The target is a putative Se/S carrier protein-like domain-containing protein from [Clostridium] aminophilum, possibly just one domain of it. The site combines a helical stretch, rich in charged side chains, with neighbouring strands that offer small hydrophobic ones.

Target sequence: MREKKDYIILTFSTTRSAMRFEAFAAENGIPGRTIPVPREISAGCGIAWRMDVGAYGEYRETIRSGGTAPEKVTAVKM

Starting nanobody: QVQLQESGGGLVQAGGSLRLSCAASGTNYRIAEMGWYRQAPGKEREFVAAIFDNGITNYADSVKGRFTISRDNAKNTVYLQMNSLKPEDTAVYYCAVEFRTGRGSELLYYWGQGTQVTVSS

Structure prediction before any mutation:
């Protein structure tokens, strides 16, 4: 049986902030990867970070306190 | 002004149950995410559970299977049903909410004042 999975999508107001987040994530071992912003999500730039829901729960405080906080956090099934 | 009102804390014996509630008021913004954190004495605040406006949930490993988060979007209220409570669950539990703004230009995140949960052996 094929099932969609739950993901957390972080979106950013600018490409520069998305790139800074990617570097921050690499430095802090935050799981995930960059993706094109999904069609159903409105964002300031076309780059988003996708990560598993469980991983987001684990790294949530690090992400929000790290000075590169995303503009919006969206839960999706994909 | 956004206000968060937590309730439902208290003293309970190990193995018992409690149901926490948090009602958000004072805003026209849609609440995208509601959740719970906890802080035990001498420890850092830790994530417990969250629920998004589309029903997707996220739980800390330490509470999976014992706690259930739910929300009533009409009342802007989140609930945490806590079953099979252990002394290790003793903490101040904080409600947190994130708003989805129409502009999407900034992250709006608010904390409650906390409610004490004490689980005795």

Residues are numbered sequentially along each chain, not by an antibody scheme, and all substitutions are in the nanobody. Every structure here is a prediction, and every verdict on binding is computed from those structures, not measured.

## Mutant 1

What happens when CDR3 receives E98W, G104P and E106F?

Result: The mutant scores below the starting design, and its placement on the target is uncertain. E98 forms a salt bridge with target R64, which tryptophan cannot reproduce, while G104 and E106 only graze target E71. The lost charge is a plausible cause, though the substitutions are not tested separately.

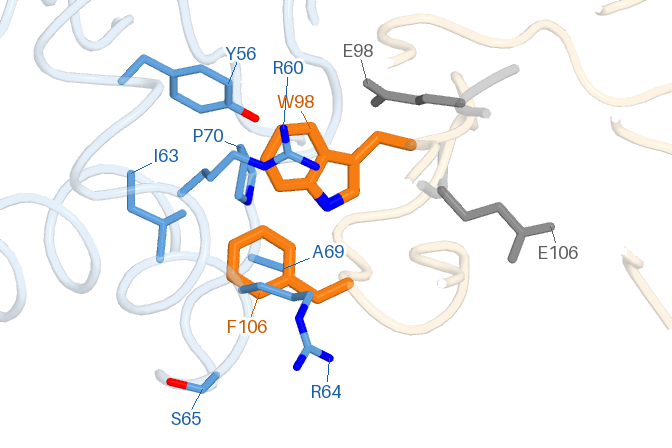
E98W and E106F near target Y56, R60, R64 and P70, with old side chains gray, new ones orange and target residues blue. Each close-up shows one of several predicted models, with close polar atoms joined by dashes; the text counts only contacts that most of the models share.

## Mutant 2

How does the starting design respond to E33D in CDR1?

Result: Predicted affinity falls, and no reliable binding arrangement emerges. E33 forms salt bridges with target R60 and R64. Aspartate keeps the charge but is one methylene shorter, so in this design it may not reach both arginines.

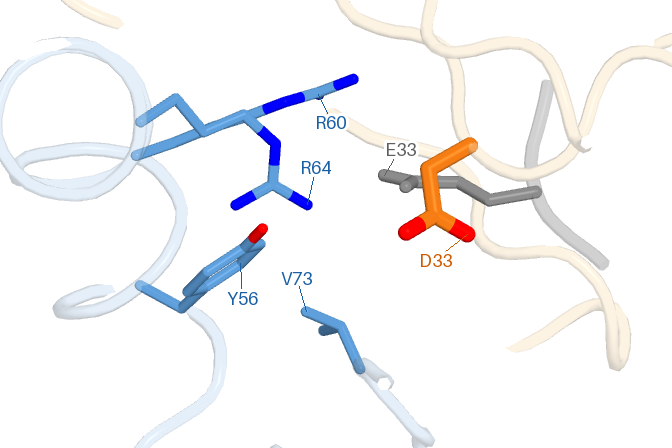
E33D with target Y56, R60, R64 and V73.

## Mutant 3

What do G104Q, S105R and L107V do to CDR3?

Result: Together they are predicted to be harmful, leaving the docking unresolved. The original residues only brush target E71, with L107 also near R64 and P70. Such faint contacts do not explain the loss.

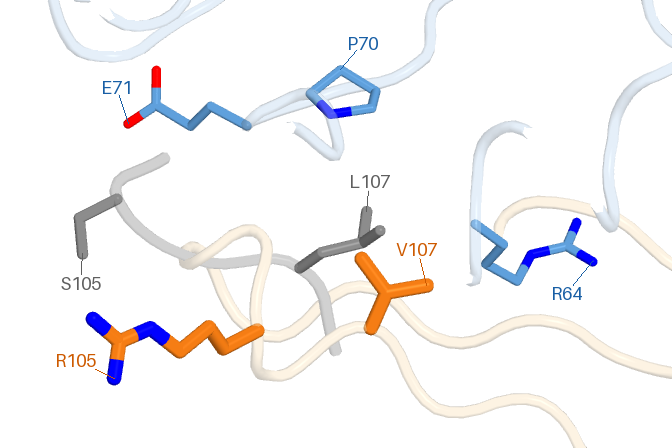
L107V and S105R beside target R64, P70 and E71.

## Mutant 4

What follows from N58G, which removes a CDR2 side chain?

Result: Predicted affinity rises sharply, and this becomes the best design so far. N58 rests against target V53 and hydrogen-bonds to its backbone, whereas glycine hardly meets it.

The nanobody shifts, however. Its Y37 gains a hydrogen bond to the backbone of target G57, F47 settles against target G54, and E33 lies along target R60. E33 and Y109 give up their contacts with target R64. Glycines leave this part of the helix exposed, and removing the asparagine may let the framework sit against it more snugly.

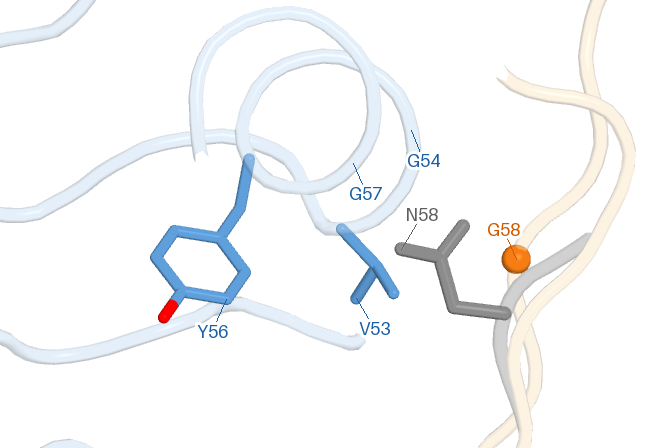
N58G with target V53, G54, Y56 and G57.

## Mutant 5

With G58 carried forward, how do F52L, T57M and G58S in CDR2 fare?

Result: The mutant ranks far lower, with no dependable model of the complex. F52 lies against target I8, Y56 and A75, while T57 and G58 skim target V53. Leucine may cover that hydrophobic patch less well than a flat ring, and serine may crowd the helix.

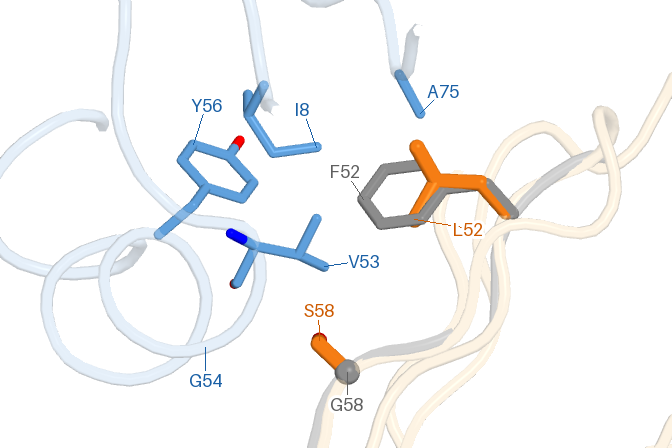
F52L and G58S, laid onto the earlier design's pose, with target I8, V53, G54, Y56 and A75.

## Mutant 6

What about N54E and Y59M in CDR2, with S105N in CDR3?

Result: They are predicted to diminish binding greatly. N54 hydrogen-bonds to the backbone of target A75, but glutamate only grazes T74 and A75. It lacks asparagine's amide donor, which may account for the loss. Position 59 loses a faint touch on target G54, and position 105 gains one on target E71.

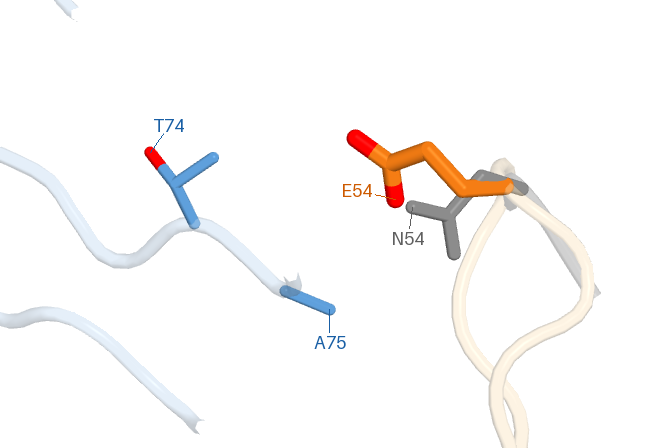
N54E beside target T74 and A75.

## Mutant 7

Where do F52I and T57R in CDR2, plus L107I in CDR3, leave the design?

Result: It scores far below the best design so far and cannot be placed with confidence. T57 and L107 have only marginal contacts to lose. Suspicion falls on replacing the F52 ring, which spans target I8, Y56 and A75, although the bulky new arginine could also interfere.

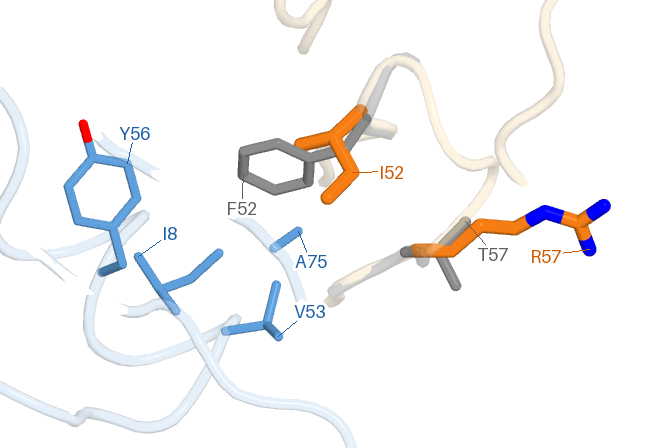
F52I and T57R, laid onto the earlier design's pose, with target I8, V53, Y56 and A75.

## Mutant 8

Does S105G alone in CDR3 make a difference?

Result: It is predicted to be harmless but brings no clear gain, so S105 stays. Serine has no lasting contact, and glycine just brushes target E71. Binder E33 also loses its packing against target R60, at little apparent cost. The serine side chain seems to contribute little.

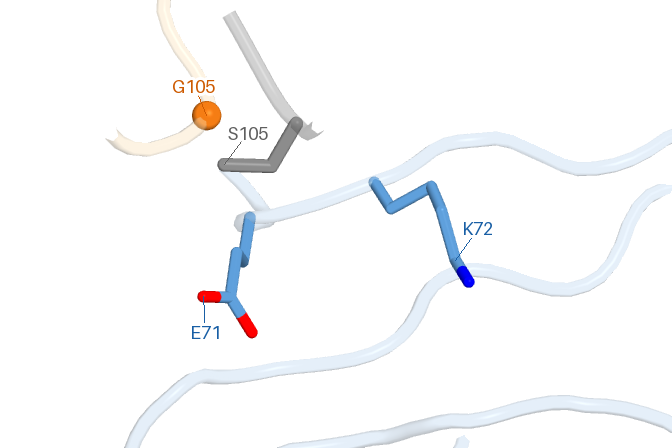
S105G near target E71 and K72.

## Mutant 9

How do F52L and Y59F in CDR2 combine with S105N in CDR3?

Result: Predicted affinity falls steeply, and the binding position is uncertain. Y59 only skims target G54, and S105 makes no consistent contact. Losing the aromatic cover of F52 over target I8, Y56 and A75 is the likeliest explanation.

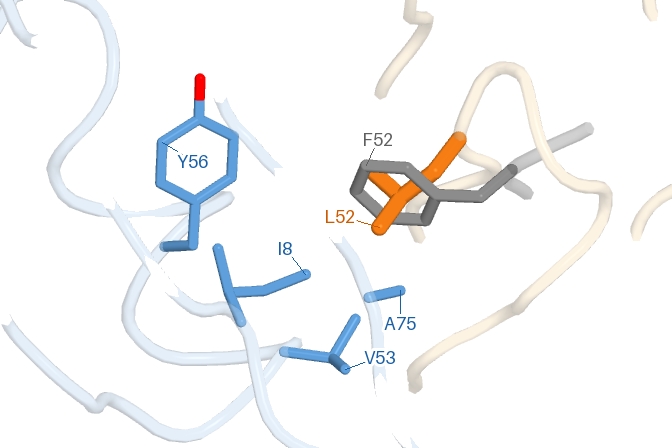
F52L with target I8, V53, Y56 and A75.

## Mutant 10

What comes of F52I and Y59P in CDR2, with E98K in CDR3?

Result: This set is predicted to be very harmful, and it yields no trustworthy docking. The F52 ring is gone from its hydrophobic patch, proline restricts the backbone, and lysine puts a positive charge where E98 pairs with target R64. Any of these could contribute.

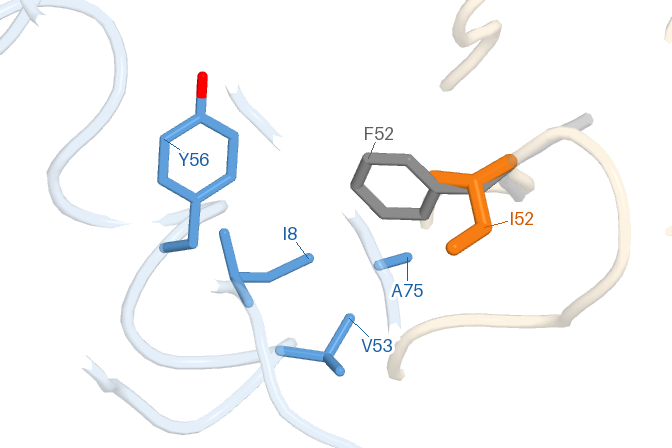
F52I, laid onto the earlier design's pose, with target I8, V53, Y56 and A75.

## Mutant 11

What is the effect of A32I and E33D in CDR1, with Y109L in CDR3?

Result: They are predicted to boost binding greatly, and all three are carried forward. I32 lightly touches target V73, where alanine had no stable contact. D33 keeps the salt bridge to target R60 but no longer lies along it. L109 still rests on R60, without tyrosine's hydrogen bond.

Elsewhere, binder F52 adds contact with target V53, and binder E98 now leans on and hydrogen-bonds to target Y56. Smaller side chains around R60 may allow this fit, but no single substitution can take the credit. E33D scores below the starting design when made alone, so its effect may depend on its surroundings.

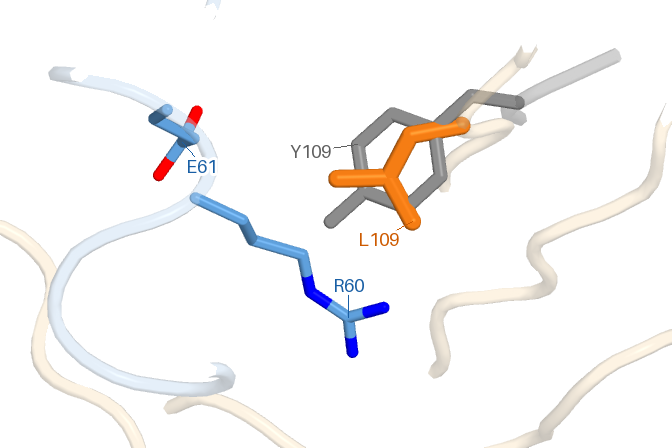
Y109L beside target R60 and E61.

## Mutant 12

How does CDR2 take F52W, T57I and G58N?

Result: The mutant ranks much lower than the best design so far. W52 trades target V53 for V73, and I57 grazes target D6 and K77. N58 meets target V53 and hydrogen-bonds to D6, while binder F47 gains contact with V53 and W111 a hydrogen bond to target E61.

But binder Y37 loses its bond to target G57, F47 leaves target G54, and R45 loses a salt bridge with target E61. The first two are contacts gained with N58G, suggesting that a side chain at 58 disturbs the framework's seating.

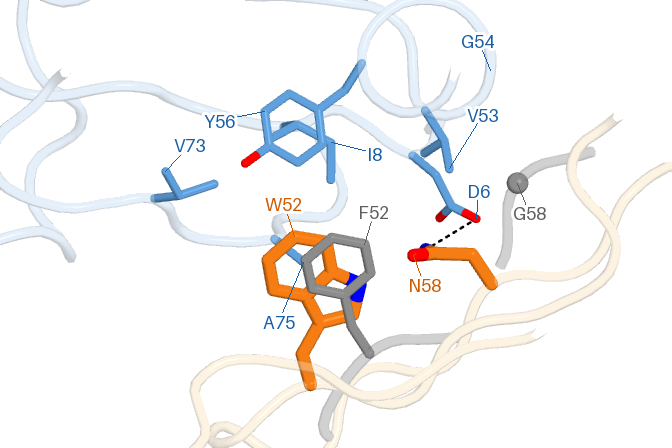
F52W and G58N with target D6, I8, V53, G54, Y56, V73 and A75.

## Mutant 13

What happens with I32A in CDR1, plus F52L and N54H in CDR2?

Result: The mutant scores far below the best design so far, and its orientation is unresolved. The substitutions alter the light touch of I32 on target V73, the hydrophobic contacts of F52, and the hydrogen bond from N54 to target A75. Disturbing the strand contacts together may be too costly.

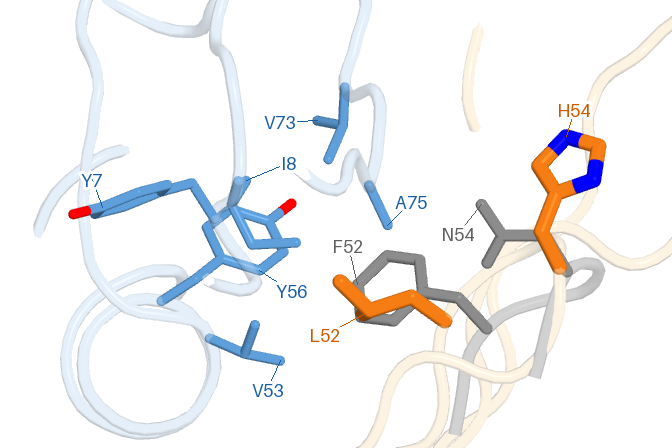
F52L and N54H, laid onto the earlier design's pose, with target Y7, I8, V53, Y56, V73 and A75.

## Mutant 14

How does L109K fare by itself in CDR3?

Result: It is predicted to diminish binding. Leucine lies against target R60, whereas lysine only brushes target R64. Binder E98 loses its salt bridge with R64, and F52 loses target V53. Binder E98 and L108 now rest on R60, and S105 gains a backbone hydrogen bond with target E71, but these do not compensate. A positive charge probably sits poorly beside the arginines.

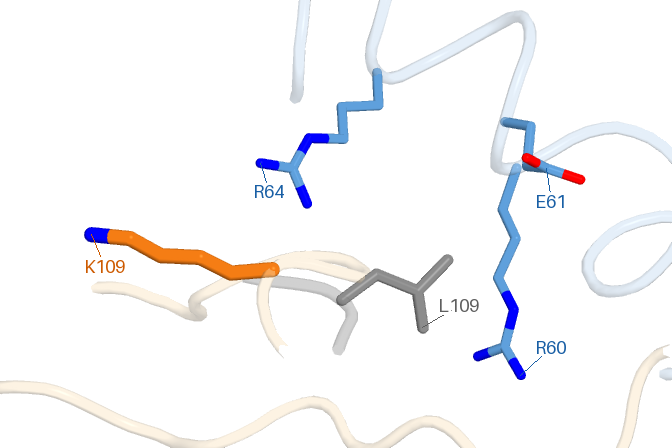
L109K with target R60, E61 and R64.

## Mutant 15

What do D33E in CDR1, F52W in CDR2 and L109Y in CDR3 do together?

Result: Predicted affinity falls a long way. E33 keeps the salt bridge with target R60, Y109 regains its hydrogen bond there, and W52 again swaps target V53 for V73. Meanwhile binder E98 loses its hold on target Y56, and L107 leaves target P70. The larger side chains may collectively spoil the fit.

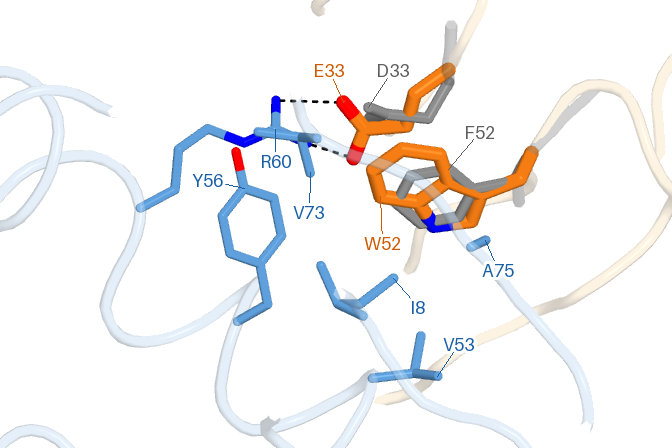
F52W and D33E with target I8, V53, Y56, R60, V73 and A75.

## Mutant 16

What does Y59F alone do in CDR2?

Result: Predicted affinity is essentially unchanged, and Y59 is kept. Either ring just skims target G54, so the hydroxyl appears dispensable. This also points to the other substitutions as the cause of the loss in mutant 9.

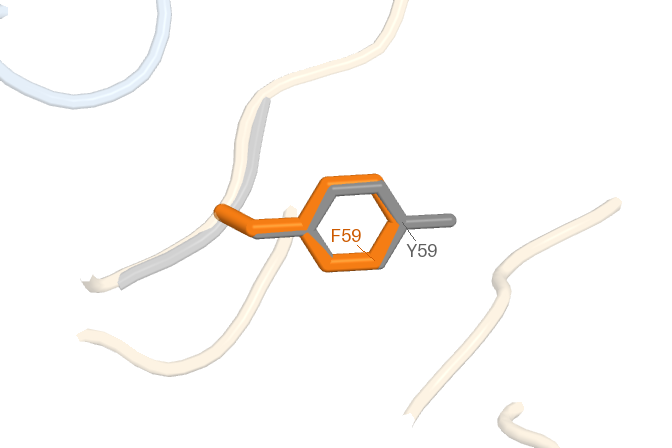
Y59F, with no target residue close enough to be drawn.

## What the target favors

The overall best is mutant 11, which carries A32I, E33D, N58G and Y109L. It ranks far higher than the start, and its interface is predicted with confidence.

Final sequence: QVQLQESGGGLVQAGGSLRLSCAASGTNYRIIDMGWYRQAPGKEREFVAAIFDNGITGYADSVKGRFTISRDNAKNTVYLQMNSLKPEDTAVYYCAVEFRTGRGSELLLYWGQGTQVTVSS

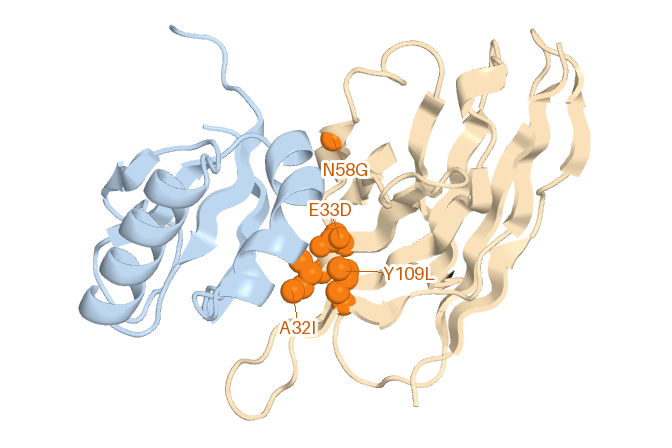
The whole final complex, with the target pale blue, the binder pale orange and side chains that differ from the start as orange spheres.

At the target's helix, the predictions favor acidic partners for the arginines: binder D33 pairs with R60, and E98 with R60 and R64 while also hydrogen-bonding to Y56. Hydrophobic L109 lies against R60. Glycine at binder position 58 gives the clearest single gain, apparently by letting aromatic Y37 and F47 settle around target G54 and G57. Binder R45 and W111 meet target E61.

Toward the strands, the predictions favor phenylalanine at 52, covering target I8, V53, Y56 and A75, and asparagine at 54 for the A75 backbone. Hydrophobic I56 reaches target A75 and V76, and L107 reaches P70 and V73.

They disfavor lysine at 109 and, judging only from combined substitutions, replacing F52, N54 or E98, or restoring a side chain at 58. Positions 59 and 105 tolerate phenylalanine and glycine respectively. Overall, the predictions favor a close fit to the helix, even when it costs an individual hydrogen bond.